The target is an archease domain-containing protein from Chloroflexota.

Target sequence: MNGYKEVEHTADIALQVWAEDFYTLLRKAAEGLYALMGVKLATASTLQRLFTLPQGSKETILVDFLTELLFLVEEDGLFLSGFCFDASQDAISVRSTGEKILTLSREIKAVTFHNLHVETTDQGFSTTITFDV

Starting binder sequence: QLSLAEQRIAAAFEEFIEQLLRSNLPKEESSEMLRRFYYSVREEAREAGISDDSIYRIQRRMYRAFRARRRQQ

All structures and changes in binding described here are computed predictions, not measurements.

## Round 1

Problem: How do D52Q and Y63F, in binder helix 3, affect binding?

Solution: Predicted binding is much weaker, so the parent sequence stays. Q52 and F63 still rest against target F113 and F71, respectively, but their hydrogen bonds to T60 and E75 are gone. Binder Y56 also loses its bond to the V111 backbone. Phenylalanine lacks tyrosine's hydroxyl, a plausible cost, though neither mutation is isolated.

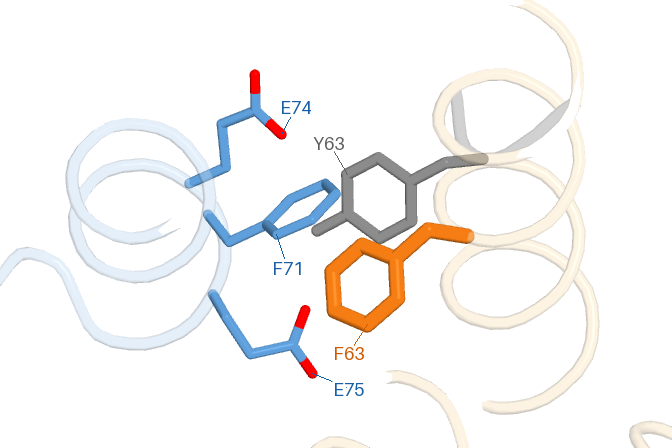
Y63F near F71, E74 and E75, with the old side chain gray, the new one orange and target residues blue. Here and below, any dashes link polar atoms that lie close in one sampled model; some don't hold up in repeat predictions, and the text doesn't count them.

## Round 2

Problem: What follows from K27N, R35K, R60W and R70K?

Solution: Computed binding goes down, and the mutations are dropped. K35 keeps the salt bridge to target E68, while W60 trades polar bonds with E74 and K109 for packing against T67, L70, F71 and A110. N27 and K70 lose their hold on the acidic E75/D76 patch, which may outweigh that packing.

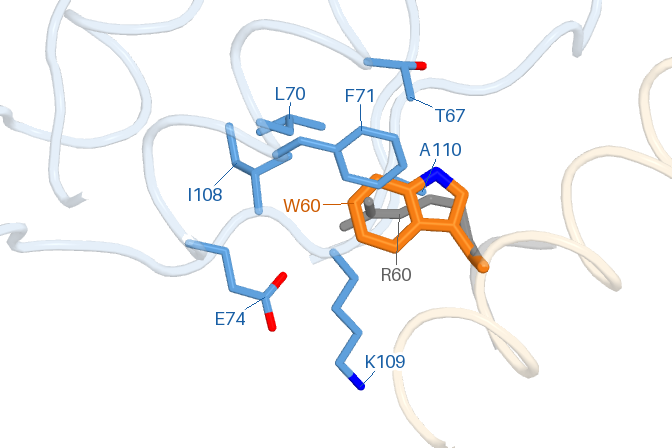
R60W among target T67, L70, F71, E74 and A110.

## Round 3

Problem: How does the binder fare with Y39H, R42H, R64Q and R67Y?

Solution: It is predicted to bind far more weakly, with no reliable placement on the target. In the parent sequence, which stays, Y39 lies against target P54, and the three arginines reach D64, E107 and E74. Removing so much positive charge opposite acidic residues is a likely cause.

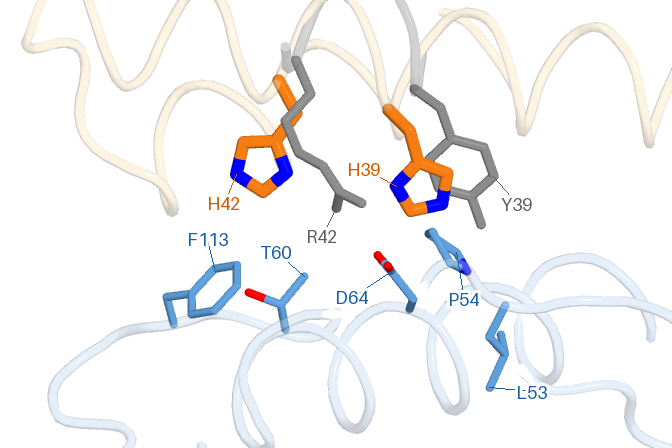
Y39H and R42H near target P54, T60 and D64.

## Round 4

Problem: What do R35E, Y39F, D53I and Y63I do together?

Solution: Predicted affinity is much lower, and the set is discarded. No dependable complex emerges, but the old contacts suggest reasons: E35 would face its former salt-bridge partner, target E68, with a like charge, and I63 cannot hydrogen-bond to E75.

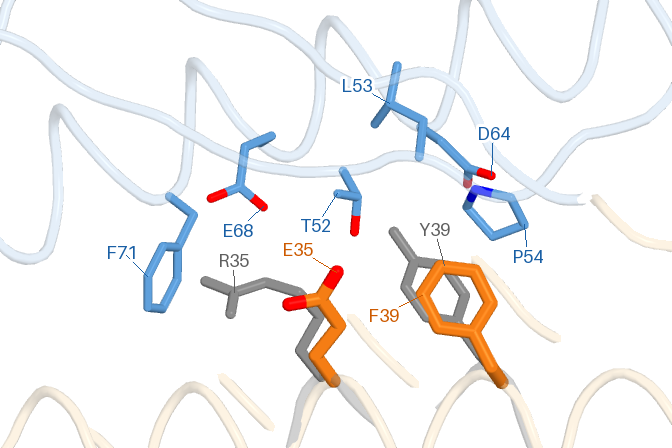
Y39F and R35E laid onto the parent pose, near target P54, D64 and E68.

## Round 5

Problem: What happens with Y39F, D52N, D53Y and R67I?

Solution: The modelled interaction gets much weaker, leaving the parent sequence in place. The original residues touch target P54, T60, F113 and E74, so the changes span much of the interface. With the variant's position uncertain, no particular lost contact explains the result.

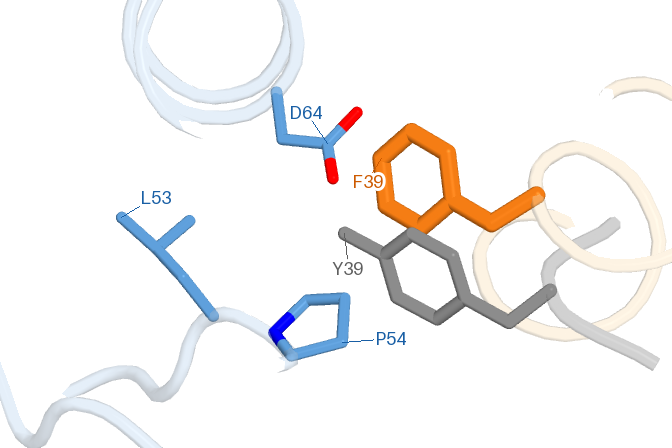
Y39F near target L53, P54 and D64.

## Round 6

Problem: How do R35Y, D52E, Y56H and R67I change binding?

Solution: Computed binding goes down sharply, and none is kept. Y35 gives up the salt bridge to target E68 and only grazes T52 and L53. E52 loses the T60 hydrogen bond, and I67 shifts from E74 to E75. The smaller H56 retains tyrosine's hydrogen bonds but no longer packs against V111. These losses probably add up.

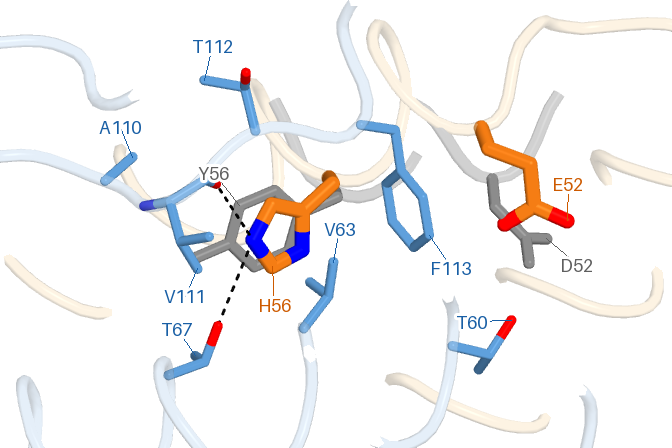
Y56H and D52E near target T60, V63, T67, V111 and F113.

## Round 7

Problem: What is the effect of R46E alone, in binder helix 2?

Solution: Predicted binding is far weaker, so R46 stays. It only brushes target T60, and E46 has no lasting contact, so direct contacts do not explain the drop. Reversing a charge near a largely acidic surface may add longer-range repulsion.

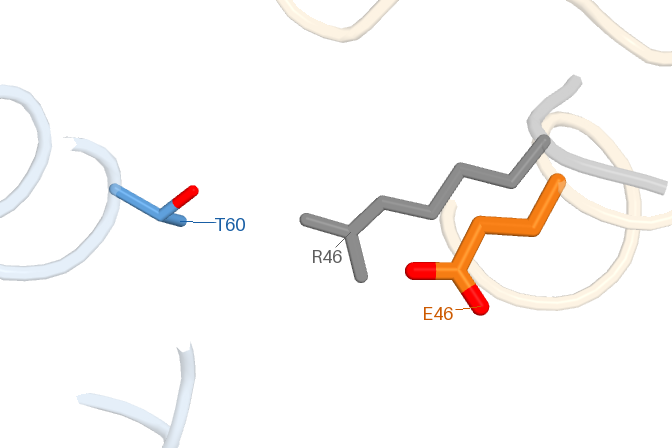
R46E beside target T60.

## Round 8

Problem: What comes of pairing S31D with R64L?

Solution: Predicted affinity is much lower, and the pair is set aside. D31 loses serine's contact with target F71, and the uncharged L64 cannot keep the salt bridge to E107. Binder Y63 also lets go of E75, perhaps because the added aspartate sits poorly near that glutamate.

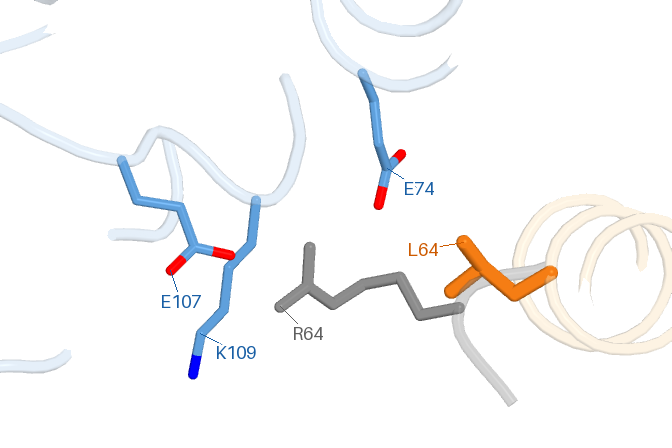
R64L near target E74, E107 and K109.

## Round 9

Problem: How does the design respond to S31W, Y39I, R60W and R67E?

Solution: The modelled interaction gets far weaker, with no trustworthy binding arrangement, and the parent sequence remains. Tryptophan may crowd the spot where the small S31 meets target F71. Both replaced arginines contact E74, which E67 might instead repel.

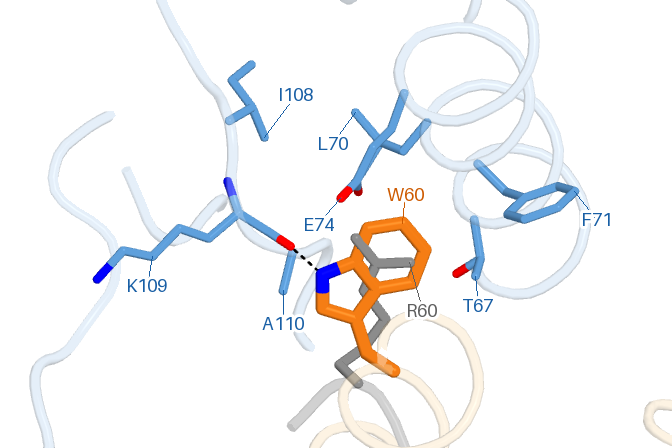
R60W near target L70, F71, E74 and K109.

## Round 10

Problem: What do R42K and R67Y do to binding?

Solution: The variant is predicted to bind much more weakly and is not kept. K42 preserves the salt bridge to target D64, while Y67 leaves E74 to lie against E75. Despite new bonds from binder R64 and R71, the links from D52 to T60, R60 to E74 and Y63 to E75 disappear. The cost may come from this wider rearrangement.

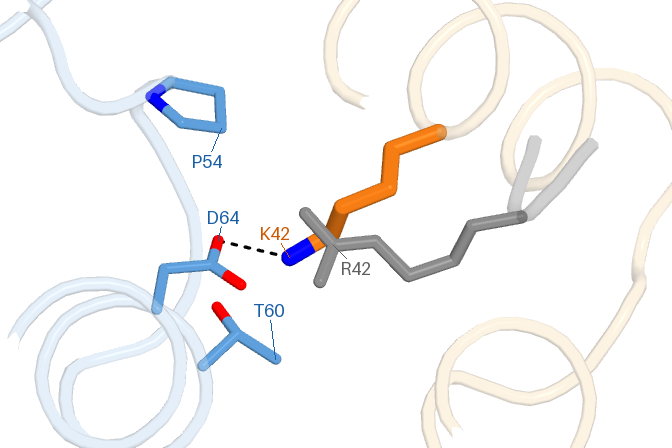
R42K near target P54, T60 and D64.

## Round 11

Problem: What results from K27V, R35E, Y63L and R70Q?

Solution: Computed binding goes down steeply, and the parent sequence stays. The variant cannot be placed with confidence. All four original side chains bond to target E68, E75 or D76, and the replacements probably complement this acidic stretch poorly.

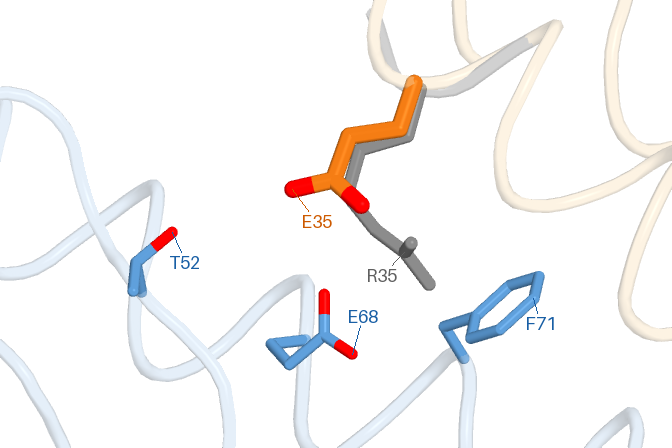
R35E laid onto the parent pose, near target T52, E68 and F71.

## Round 12

Problem: How do D52Q and R60I work out together?

Solution: Predicted binding is stronger, and this becomes the parent sequence. I60 exchanges arginine's bonds to target E74 and K109 for nonpolar contact with F71. Binder Q59 joins it on that ring, and R57 gains a salt bridge to D132. Unlike in round 1, Q52 hydrogen-bonds to T60 while touching F113. Covering F71 plausibly helps, but the two mutations' contributions cannot be separated.

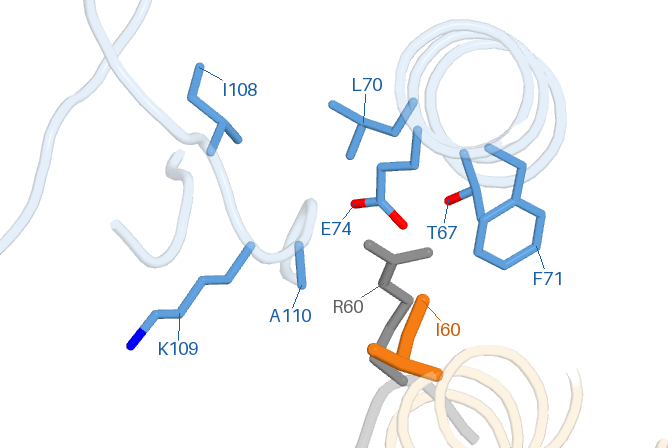
R60I among target T67, L70, F71, E74 and A110.

## Round 13

Problem: What does R67V, in binder helix 3, do by itself?

Solution: Predicted affinity is higher, so V67 joins the parent sequence. R67 lies against target E74 and E75, whereas valine scarcely reaches E75. Binder R71 now hydrogen-bonds to the E74 backbone, perhaps given room by the shorter neighbour. That bond also appears in round 6, so it guarantees no gain.

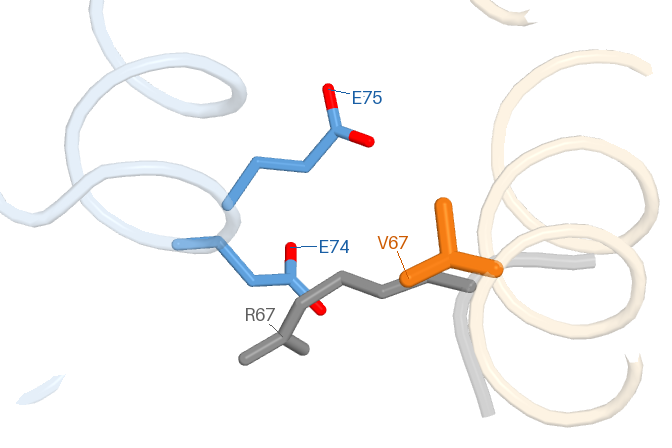
R67V beside target E74 and E75.

## Round 14

Problem: What is the outcome of A10V, E28R, S40A and D53N?

Solution: The binder is predicted to bind more tightly, and all four are carried forward. V10 and A40, like their predecessors, make no persistent target contact, and N53 only skims F113. R28 packs against target R49 despite their like charges. The contacts do not readily explain the gain, though shedding negative charge may suit this acidic target.

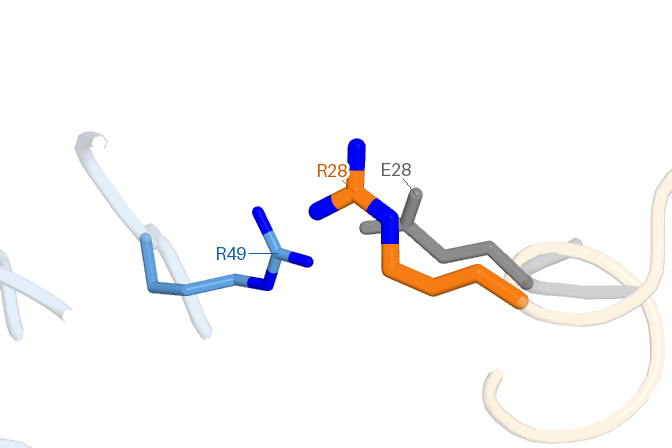
E28R beside target R49.

## Round 15

Problem: How do Y39F, Q59N, I60L and Y63L affect the interface?

Solution: The modelled interaction gets much weaker, and the parent sequence is retained. F39 and L63 still pack against the target but lack the hydroxyls that bond to E68 and E75. The shorter N59 loses F71, and L60 moves from F71 to A110. Both the lost bonds and the thinner cover on F71 may matter.

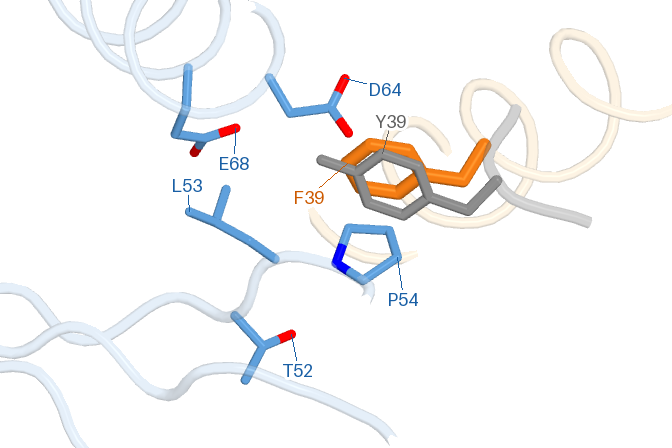
Y39F near target P54, D64 and E68.

## Round 16

Problem: What happens with Y38F and Y63F?

Solution: Predicted binding is far weaker, so both are dropped. Position 38 loses only a faint touch on target D64. F63 packs against F71 and E75 without hydrogen-bonding to E75, and binder Y56 switches its bond from T67 to D64. As in round 1, the missing hydroxyl at 63 is a likely contributor, though it is never tested alone.

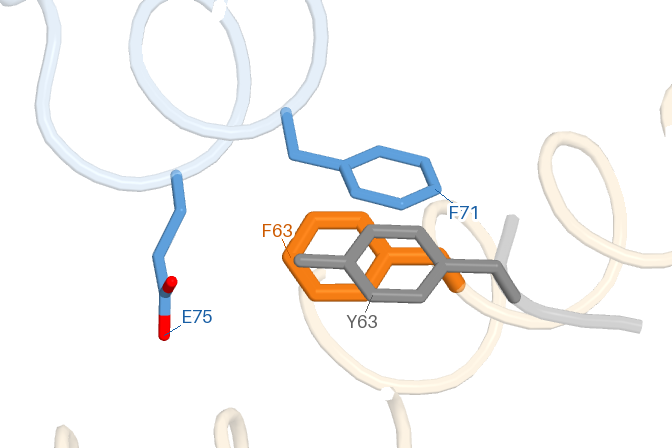
Y63F beside target F71 and E75.

## What the predictions favor

The best design is that of round 14, carrying A10V, E28R, S40A, D52Q, D53N, R60I and R67V. Its predicted binding is much stronger than the starting binder's, and its modelled interface is confident.

Final binder sequence: QLSLAEQRIVAAFEEFIEQLLRSNLPKRESSEMLRRFYYAVREEAREAGISQNSIYRIQIRMYRAFVARRRQQ

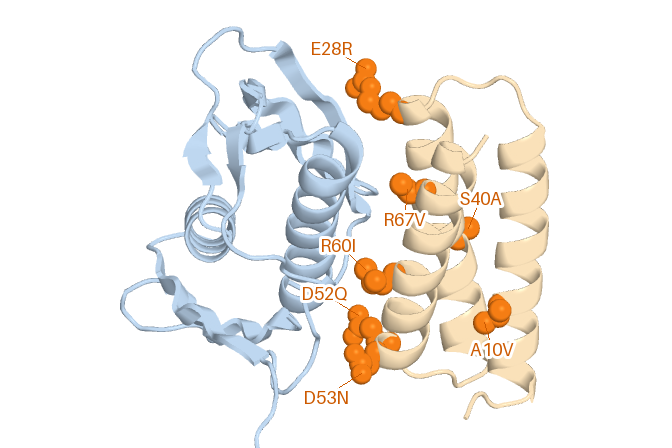
The final complex, with the target pale blue, the binder pale orange and side chains that differ from the start as orange spheres.

The predictions favor a binder that covers the target's exposed nonpolar residues through helices 2 and 3. Binder Y56 lies across V63, T67, V111 and F113, hydrogen-bonding to T67 and the V111 backbone. Q59, I60 and Y63 gather on F71, while Q52 touches F113 and bonds to T60. Tyrosines suit positions 39 and 63, where they combine packing with hydrogen bonds to E68 and E75.

Around these, the models favor positive side chains facing target acids: K27 with D76, R35 with E68, R42 with D64, R64 with E74 and R70 with E75. Small residues appear to suit position 31, where serine bonds to E75, and position 67, where valine accompanies R71's bond to the E74 backbone.

The predictions argue against adding acids at 31, 35, 46 or 67, replacing the interface tyrosines, or stripping several salt bridges at once. Only R46E and R67V are tested singly, so the other preferences are inferences from combined mutations.